Client: The target is a SpoIIAA-like protein from Nannocystis, or possibly one domain of it: MPFRYEELVTPRGRPYVRVHVSGDISLGDAEEYVTRFLGPYRGRHVLSVVASGTEYSAKARKHLLSMSDAGPHATVTTSALVRAAINLMTRFANTGKYRVFADEFEAMAWLDDQEA

My starting binder is an antibody Fv: VH: EVQLVESGGGLVQPGGSLRLSCAASGFTFEYYRDNWVRQAPGKGLEWVGQIIKTSSGITTHYAESVKGRFTISRDDSKNSLYLQMNSLKTEDTAVYYCARIRAYGPYGDDYWGQGTTVTVSS VL: DIVMTQTPLSLSVTPGQPASISCKSSQSVRLTEKVLALNWVLQKPGQSPQRLIYEVSKRASGVPDRFSGSGSGTDFTLKISRVEAEDVGVYYCMQNRKTLTFGQGTKLEIK

A model of the two together, with the target as the first chain:
């Protein structure tokens, strides 16, 4: 299972969804992810924690960039290359409230500062 | 309510070893930084080190004065934090506190234990 | 490491008078665009430390409004508008951006 979802509360008391991401992410996986955050989790604050060794197919990455009007979204990964790629893609896609971090505490602090 | 209780302090000779424990009750350790802080007699507070567990993993950091001699660990099944102190010096004599400190935000207070005394003396 | 420098190191204050403590950090304590990880901690005689102020200026639960914090950049101030007998103890500025470091402490006494 490439995505594991938890509904939690931030240090400031804000509801959010934490997503654990691992394995090889297919287009089908990306479609499910986007459907969830444009439907039942629409507008939610999201913390996505990406495990070491996670791989995204080119089609999956392209589909994830189509996700607009989602709530604030922070992604945590230890890969500097992945962070640079995500930052470039999100700037191009003009998603607004999407940030990537190496440090989970910084990610949570940023996420908690965002309005829904 | 979270409560922290230190134990394991005592008298030890220079070069000796001692293991301190910090038992936590109440909440899990997510999004707090668990720290050891010490206070030598008549002196100010000095940070010793921290252990952080998040969904991303476990990291530790140490003050330069204890690096290589002290090791912080945790046992989530016992909700406990440990400080292993090796190659003790007289300068390590202090009251040792464990502290759970939030990174930011309005909810909850920081939690400090009552302290446990370590005396390093010939 | 971030070095925190406090002044003064001791204060003797007549009850009802104001007190002010300064803290300077050797480098930025900024965590986010909105959050500076600068705190004030009080250790009353015979007690464990307790946090009074977090995020530069926000009071912890139960802290009287006579305590206020301010500052920007690397310069920070704790003020007590009217000192009371219960305020005696040692005050530390503390940064917790990533690691945790304390200033030297300021001992507050009543005249």
């Amino acid at each position: 299972m490439p995505f594991r979802y938890e509904e939690l509360v931030t240090p400031r008391g804000r509801p959010y969804v934490r997503v654990h991401v691992s394995g090889d992410i297919s287009l089908g996986d990306a479609e499910e992810y986007v459907t969830r955050f444009l439907g039942p989790y629409r507008g939610r604050h999201v913390l996505s924690v990406v495990a070491s060794g996670t791989e995204y197919s080119a089609k999956a990455r392209k589909h994830l960039l189509s996700m607009s009007d989602a709530g604030p979204h922070a992604t945590v990964t230890t890969s500097a290359l992945v962070r640079a790629a995500i930052n470039l893609m999100t700037r191009f896609a003009n998603t607004g409230k999407y940030r990537v971090f190496a440090d989970e505490f910084e990610a949570m602090a940023w996420l908690d500062d965002q309005e829904a | 309510e979270v409560q922290l209780v230190e134990s394991g302090g005592g008298l030890v000779q220079p070069g000796g070893s001692l293991r301190l424990s910090c038992a936590a009750s109440g909440f899990t350790f997510e999004y707090y930084r668990d720290n050891w802080v010490r206070q030598a007699p008549g002196k100010g507070l000095e940070w010793v080190g921290q252990i952080i567990k998040t969904s991303s993993g476990i990291t530790t950091h140490y003050a330069e004065s204890v690096k290589g001699r002290f090791t912080i660990s945790r046992d989530d099944s016992k909700n406990s934090l440990y400080l292993q102190m090796n190659s003790l010096k007289t300068e390590d004599t202090a009251v040792y506190y464990c502290a759970r400190i939030r990174a930011y935000g309005p909810y909850g207070d920081d939690y400090w234990g009552q302290g446990t005394t370590v005396t390093v003396s010939s | 490491d971030i070095v925190m420098t406090q002044t003064p190191l001791s204060l003797s204050v007549t009850p009802g008078q104001p007190a002010s403590i300064s803290c300077k950090s050797s480098q930025s304590v900024r965590l986010t665009e909105k959050v500076l990880a600068l705190n004030w901690v009080l250790q009353k005689p015979g007690q464990s430390p307790q946090r009074l102020i977090y995020e530069v200026s926000k009071r912890a639960s139960g802290v009287p409004d006579r305590f206020s914090g301010s500052g920007s950049g690397t310069d920070f101030t704790l003020k007590i508008s009217r000192v009371e007998a219960e305020d005696v103890g040692v005050y530390y500025c503390m940064q917790n951006r990533k690691t945790l470091t304390f200033g030297q402490g300021t001992k507050l006494e009543i005249k």

Where does it sit?

Consultant: Against a helix near the target's C-terminus and the neighbouring strands and loops. Every structure and binding verdict here comes from computation, not experiment. H: and L: mark the binder's heavy and light chains, each numbered sequentially; target residues have no prefix.

Client: I only have budget for variants that improve binding. Does glutamate in place of H:Ala103, with phenylalanine in place of H:Tyr104 and tryptophan in place of L:Glu33, qualify?

Consultant: In CDR-H3, H:Ala103 touches Phe105, while H:Tyr104 lies against Pro11, Arg12, Met108, Ala109 and Asp112, hydrogen-bonding to Asp112 and the Met108 backbone. L:Glu33 in CDR-L1 forms a salt bridge with Arg99. It doesn't qualify; predicted binding falls sharply. No reliable pose emerges to show why. The starting design remains the template, our best so far.

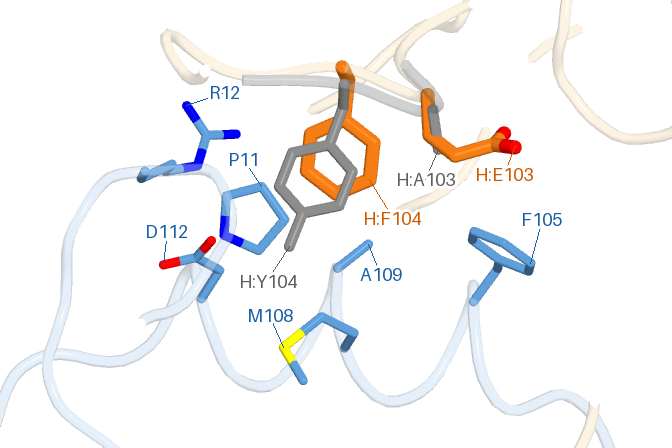
Phenylalanine at H:104 and glutamate at H:103, overlaid on the earlier pose near Phe105 and Asp112, with old side chains gray, new ones orange and target residues blue. Only one of the repeated predictions is pictured each time, with dashes for its possible hydrogen bonds; the text follows the consensus of the predictions, so the two can differ.

Client: With glycine in place of H:Ser55 and valine in place of H:Tyr104, how does binding compare with the template's?

Consultant: H:Ser55 in CDR-H2 hydrogen-bonds to Glu104, and the tyrosine spans the helix and the Pro11 loop. Predicted binding is far worse. The pose is uncertain, but both replacements remove hydrogen-bonding hydroxyls, which may contribute.

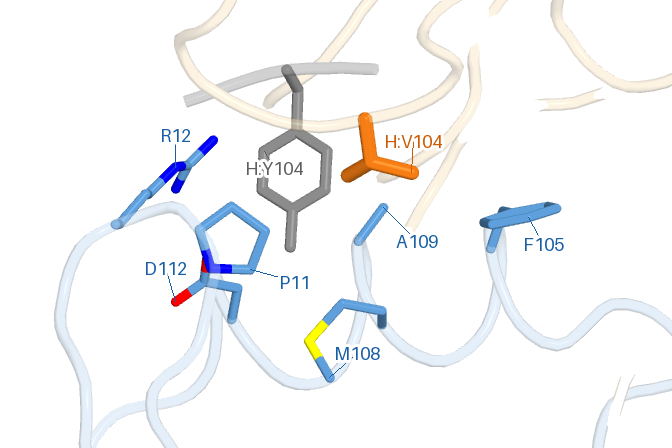
Valine in place of H:Tyr104, with Pro11, Met108 and Asp112.

Client: Does histidine in place of H:Tyr31 reduce affinity?

Consultant: This CDR-H1 tyrosine touches Glu104, Phe105 and Met108, hydrogen-bonding to Glu104. No, predicted affinity seems steady, and the template stays. Histidine meets Pro11, Tyr16 and Met108 and bonds to the Val9 backbone, while H:Thr54 and H:Ser56 lose their hydrogen bonds to Glu104. Gains and losses may cancel.

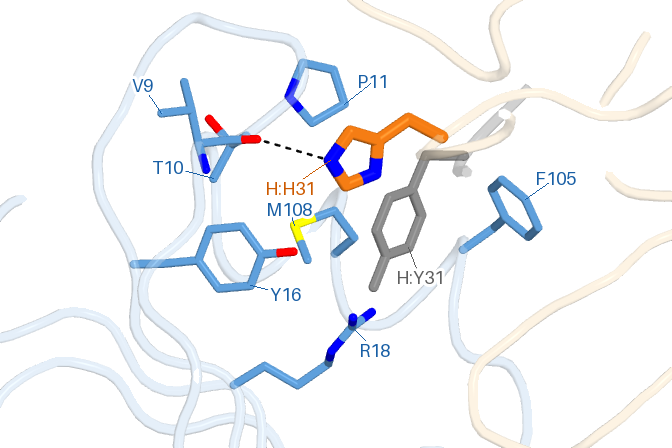
Histidine in place of H:Tyr31, with Val9, Pro11, Tyr16 and Met108.

Client: Identify the impact of tyrosine in place of H:Arg33, lysine in place of H:Gly105 and isoleucine in place of L:Leu31.

Consultant: H:Arg33 in CDR-H1 rests on Phe105, H:Gly105 in CDR-H3 has no lasting contact, and L:Leu31 in CDR-L1 touches Glu106 and Ala109. Computed binding strength decreases greatly. Without a dependable pose, the cause is unclear.

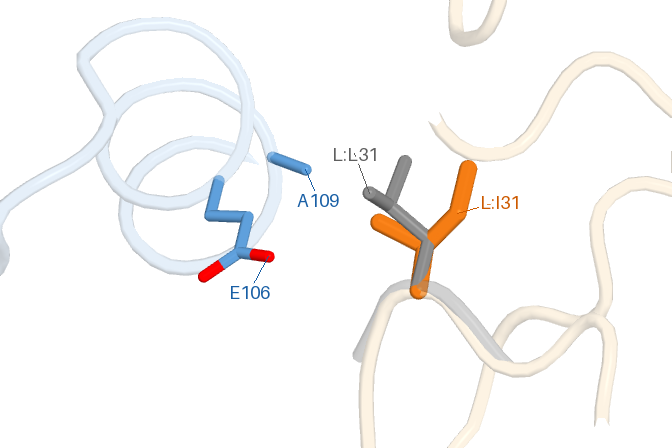
Isoleucine in place of L:Leu31, overlaid on the earlier pose beside Glu106 and Ala109.

Client: True or false: phenylalanine in place of both H:Tyr31 and L:Leu31, plus aspartate in place of H:Tyr104, weakens binding.

Consultant: The originals all touch the helix, including Glu104, Glu106 and Asp112 respectively. True, it is predicted to be much weaker. The placement is unresolved, though aspartate might be repelled by this acidic helix.

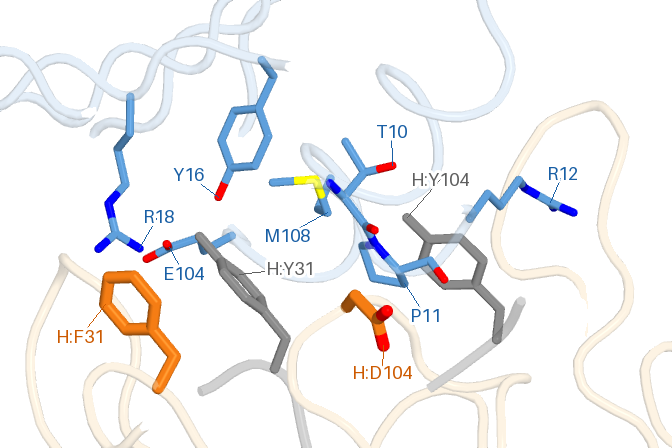
Aspartate at H:104 and phenylalanine at H:31, overlaid on the earlier pose near Pro11, Glu104 and Met108.

Client: What happens with threonine in place of H:Tyr107 and tyrosine in place of L:Lys98?

Consultant: H:Tyr107 in CDR-H3 leans on Pro11, and L:Lys98 in CDR-L3 grazes Asp103. Binding is expected to go down, and there are no trustworthy new contacts to explain it.

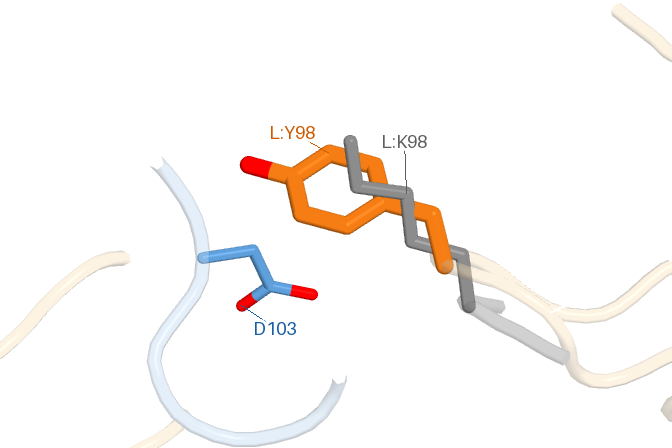
Tyrosine in place of L:Lys98, with Asp103.

Client: Does arginine in place of both H:Tyr104 and L:Thr32 qualify for my budget?

Consultant: The tyrosine bonds to Asp112; L:Thr32 in CDR-L1 touches Ala109 and hydrogen-bonds to Asp113. It doesn't; predicted binding drops steeply, with no convincing pose. Offering positive charges to those aspartates apparently isn't enough.

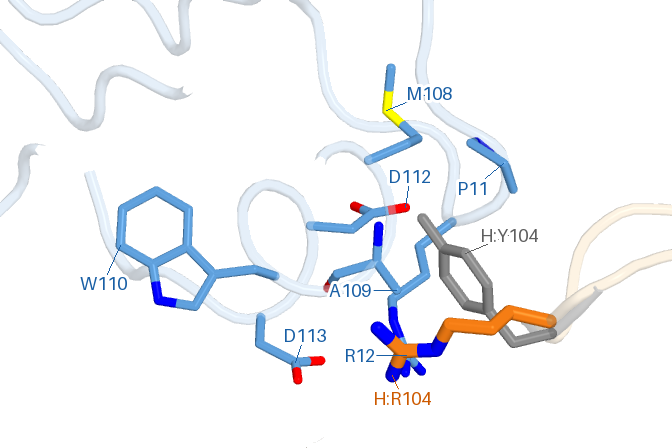
Arginine in place of H:Tyr104, overlaid on the earlier pose near Arg12, Asp112 and Asp113.

Client: With methionine in place of H:Tyr31 and threonine in place of L:Val35, how does the binder compare?

Consultant: H:Tyr31 contacts Glu104, Phe105 and Met108, while L:Val35 in CDR-L1 only brushes Arg12 and Asp113. The variant is predicted to bind better and becomes the template. Methionine nestles against Pro11, Phe105 and Met108, and threonine hydrogen-bonds to Arg12. A flexible nonpolar side chain plausibly suits that hydrophobic patch, but either replacement could be responsible.

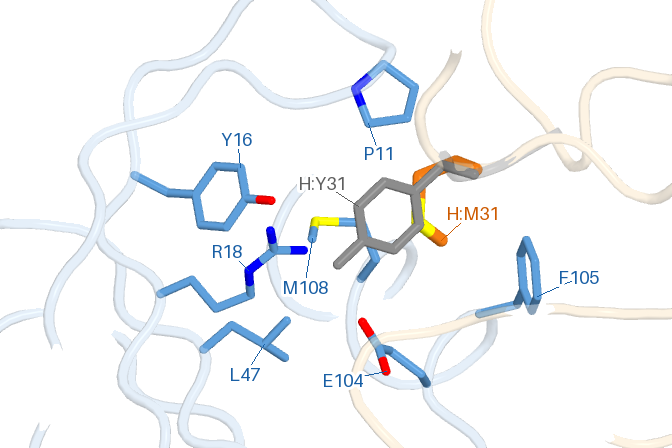
Methionine in place of H:Tyr31, with Pro11, Phe105 and Met108.

Client: Does arginine in place of H:Ser55, with asparagine in place of H:Tyr104, reduce affinity?

Consultant: The serine now touches Val49 and hydrogen-bonds to Arg18 and Glu104; the tyrosine still spans loop and helix. Yes, modelled affinity decreases greatly. The pose is unreliable, but arginine may repel Arg18, and asparagine probably covers less surface than the ring.

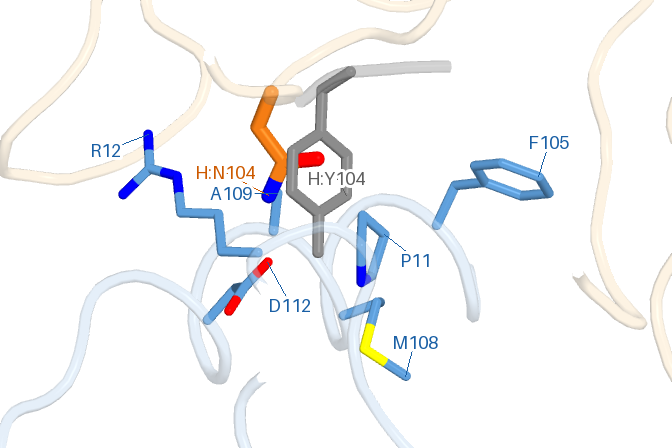
Asparagine in place of H:Tyr104, with Pro11, Met108 and Asp112.

Client: Identify the impact of threonine in place of H:Ile52 and isoleucine in place of H:Ser56.

Consultant: In CDR-H2, H:Ile52 touches Phe105 and H:Ser56 hydrogen-bonds to Glu104. Predicted binding strength increases, so both enter the template. Threonine keeps the Phe105 contact, isoleucine reaches Val49, Val76 and Thr78, and H:Arg33 gains a salt bridge with Asp103. Covering those valines may outweigh serine's lost bonds, though neither replacement is isolated.

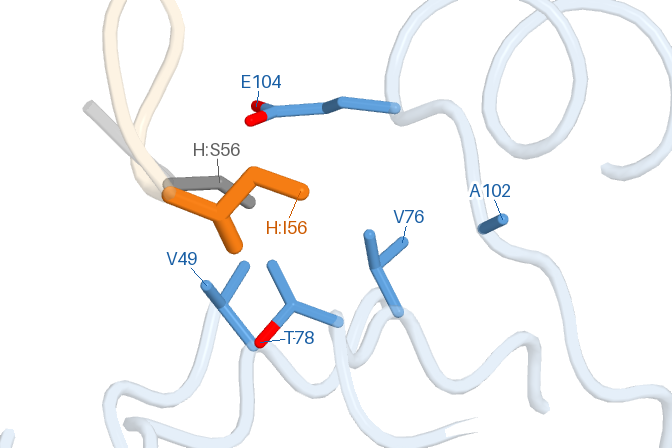
Isoleucine in place of H:Ser56, with Val49, Val76 and Thr78.

Client: True or false: tryptophan in place of H:Ile56, with alanine in place of H:Gly105, weakens binding.

Consultant: The isoleucine covers that valine patch, and the glycine skims Arg12. True, computed binding is far weaker. Tryptophan touches Val50, Val76, Thr77 and Thr78 and bonds to the Val50 backbone; alanine makes no stable contact. Arg12 loses its contact with H:Tyr104 and its salt bridge with L:Glu55, so added bulk at either position may shift the binder.

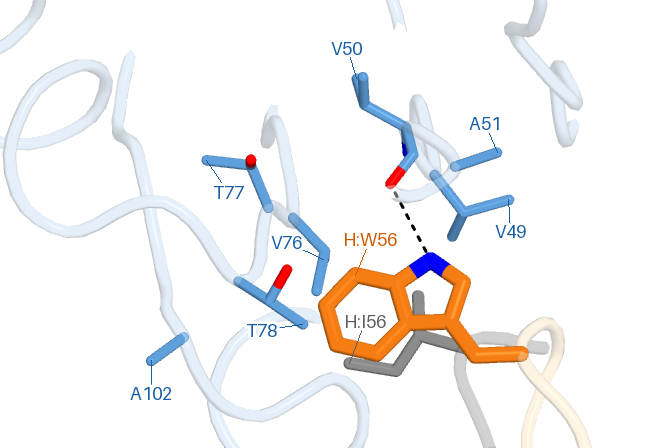
Tryptophan in place of H:Ile56, with Val50, Val76 and Thr78.

Client: What happens with isoleucine in place of H:Arg102 and tyrosine in place of H:Gly105?

Consultant: These CDR-H3 residues just graze Pro11 and Arg12, respectively. Predicted binding goes far down. Isoleucine reaches Phe105 and tyrosine reaches Pro11, but H:Tyr104 loses its Arg12 contact and its Met108 backbone bond. The new contacts may come at the cost of unseating it.

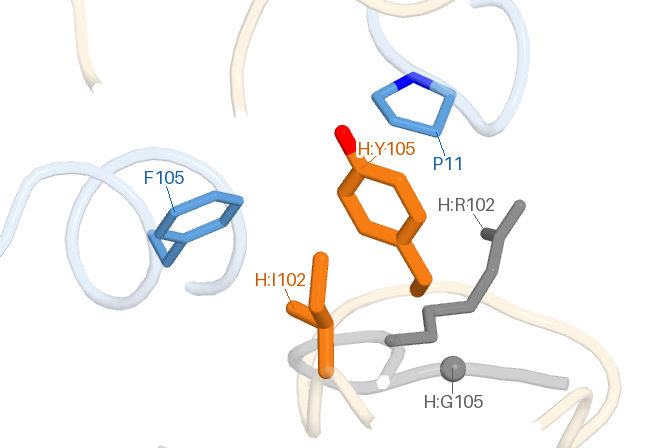
Isoleucine at H:102 and tyrosine at H:105 near Pro11 and Phe105, with the old binder overlaid on the new pose.

Client: Does proline in place of both H:Tyr32 and H:Arg33, plus serine in place of L:Thr32, merit my budget?

Consultant: In CDR-H1, H:Tyr32 brushes Phe105, while H:Arg33 rests on it and pairs with Asp103. L:Thr32 contacts Ala109 and Asp113. It doesn't; expected binding goes down. Serine keeps the Asp113 hydrogen bond, but neither proline holds a contact. Despite gains in CDR-H3, H:Glu30 loses its Arg18 salt bridge and H:Met31 leaves Pro11 and Phe105, suggesting that the prolines distort CDR-H1.

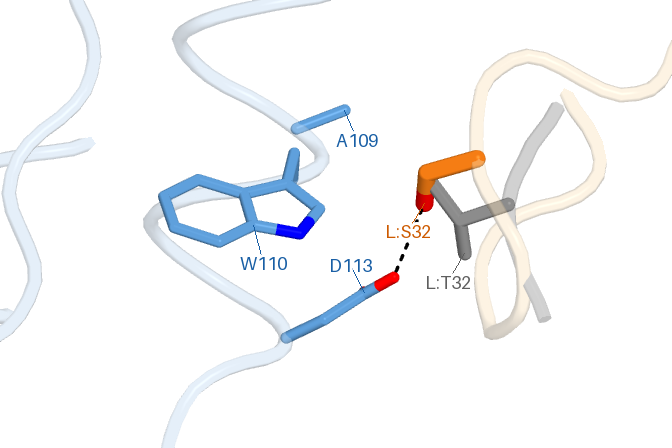
Serine in place of L:Thr32, with Ala109, Trp110 and Asp113.

Client: With serine in place of H:Arg33 and valine in place of H:Tyr104, how does binding compare?

Consultant: The arginine engages Asp103 and Phe105; the tyrosine bridges loop and helix. Predicted binding is far worse than the template's. Serine hardly reaches Phe105. Valine touches Phe105, Met108 and Ala109, but lacks tyrosine's loop contacts and hydrogen bonds. Both may be too short.

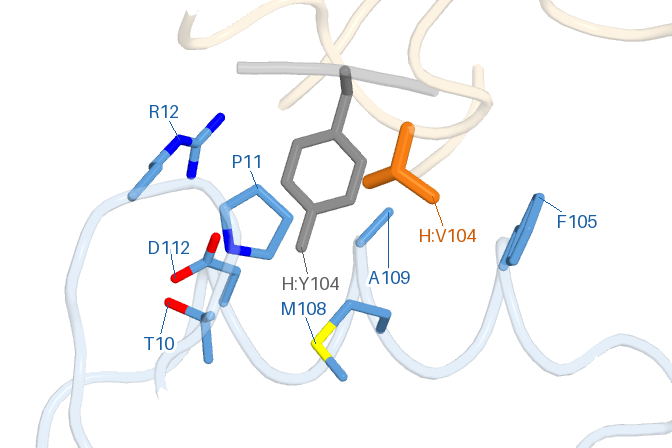
Valine in place of H:Tyr104, with Phe105, Met108 and Ala109.

Client: Does serine in place of L:Thr32, on its own, reduce affinity?

Consultant: The threonine lies against Ala109 and Asp113, hydrogen-bonding to the latter. No, predicted affinity increases, and serine joins the template. It keeps that bond and the Ala109 contact, while the backbones of L:Glu33 and L:Lys34 gain bonds to Asp113. L:Arg97 pairs with Glu106, though H:Arg33 loses Asp103. Dropping a methyl group may let CDR-L1 settle closer. This also implicates the prolines in the earlier decline.

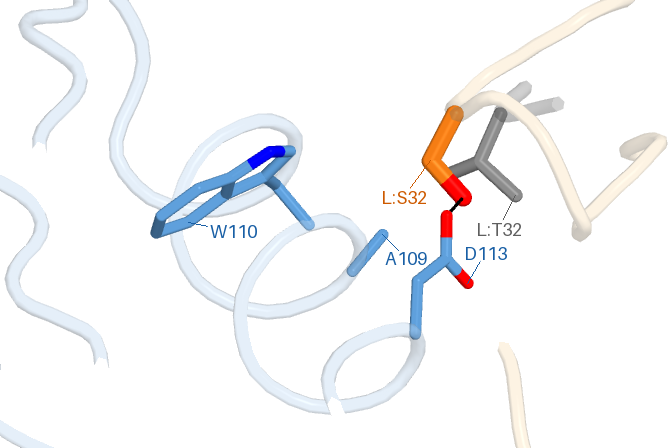
Serine in place of L:Thr32, beside Ala109 and Asp113.

Client: Identify the impact of lysine in place of H:Arg33, phenylalanine in place of H:Tyr107 and leucine in place of L:Ala37.

Consultant: H:Arg33 touches Phe105; neither H:Tyr107 nor L:Ala37, in CDR-L1, has a persistent target contact in this template. Computed binding strength increases, and all three are carried forward. Lysine stays on Phe105 and the others remain out of contact, while L:Leu31 gains packing against Phe105 and L:Arg97 against Glu106. The replacements' own contacts don't explain the gain, which may be indirect.

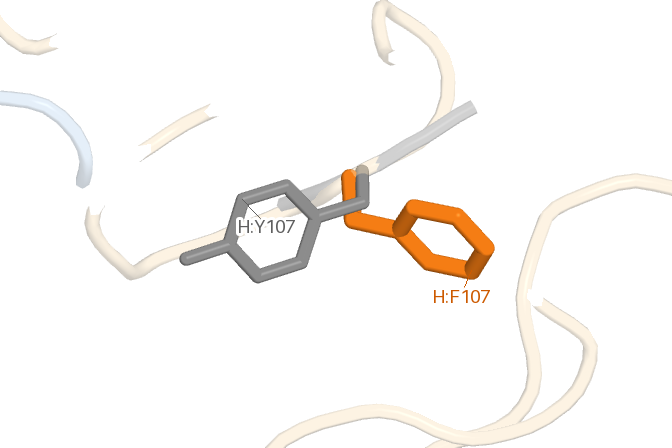
Phenylalanine in place of H:Tyr107, with no target residue near enough to draw.

Client: True or false: phenylalanine in place of H:Tyr104, with leucine in place of L:Arg97, weakens binding.

Consultant: The tyrosine now hydrogen-bonds to Asp112 and the backbones of Met108 and Ala109; L:Arg97 in CDR-L3 forms a salt bridge with Glu106. True, it is predicted to be weaker. Phenylalanine keeps most of the packing but none of those bonds, and leucine loses touch with the target. Either polar loss could matter, despite a new salt bridge between L:Lys34 and Glu115.

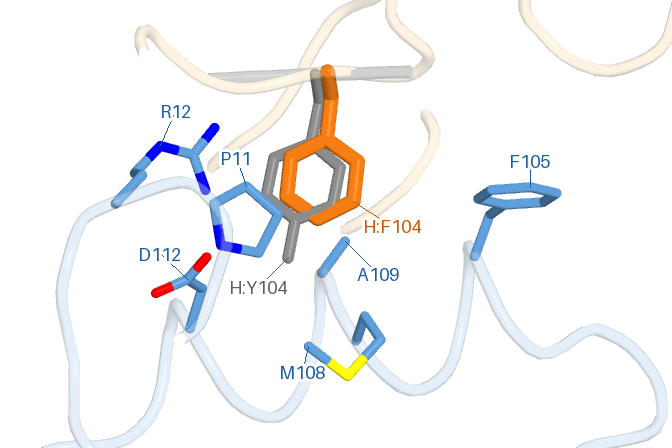
Phenylalanine in place of H:Tyr104, with Met108, Ala109 and Asp112.

Client: Which design is best overall?

Consultant: The template carrying H:Met31, H:Lys33, H:Thr52, H:Ile56, H:Phe107, L:Ser32, L:Thr35 and L:Leu37. It has a confidently modelled interface and is predicted to bind far better than the start: VH: EVQLVESGGGLVQPGGSLRLSCAASGFTFEMYKDNWVRQAPGKGLEWVGQITKTSIGITTHYAESVKGRFTISRDDSKNSLYLQMNSLKTEDTAVYYCARIRAYGPFGDDYWGQGTTVTVSS VL: DIVMTQTPLSLSVTPGQPASISCKSSQSVRLSEKTLLLNWVLQKPGQSPQRLIYEVSKRASGVPDRFSGSGSGTDFTLKISRVEAEDVGVYYCMQNRKTLTFGQGTKLEIK

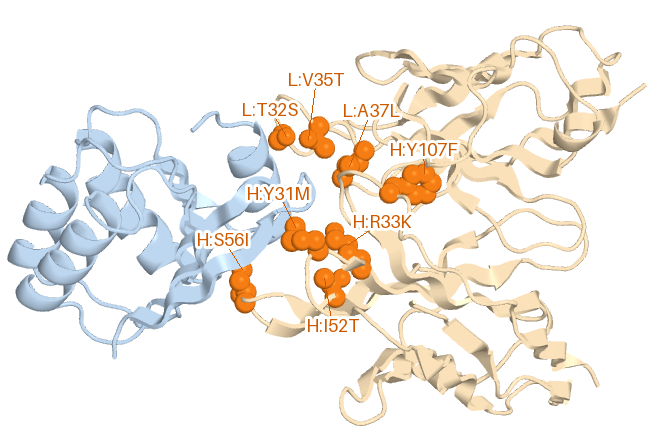
The final complex, with the target pale blue, the binder pale orange and side chains that differ from the start as orange spheres.

Client: What does this target want from a binder?

Consultant: The predictions favor tyrosine at H:104, combining a ring that spans loop and helix with a hydroxyl for hydrogen bonding. Every variant replacing it fares worse, although each carries other replacements too.

They favor medium-sized nonpolar side chains on the hydrophobic patches: methionine at H:31 against Pro11, Phe105 and Met108, isoleucine at H:56 against Val76 and Thr78, and leucine at L:31 on the helix. H:Lys33, H:Thr52 and H:Ala103 also surround Phe105.

The charged rim takes polar partners: H:Glu30 for Arg18, H:Ser55 for Arg18 and Glu104, L:Thr35 and L:Glu55 for Arg12, and L:Arg97 for Glu106. Beside Asp113, the small serine at L:32 is the only gain traced to a single replacement.

On the evidence of combined replacements, the predictions argue against prolines in CDR-H1, tryptophan at H:56, anything larger than glycine at H:105, and new contacts that pull H:Tyr104 away from its own.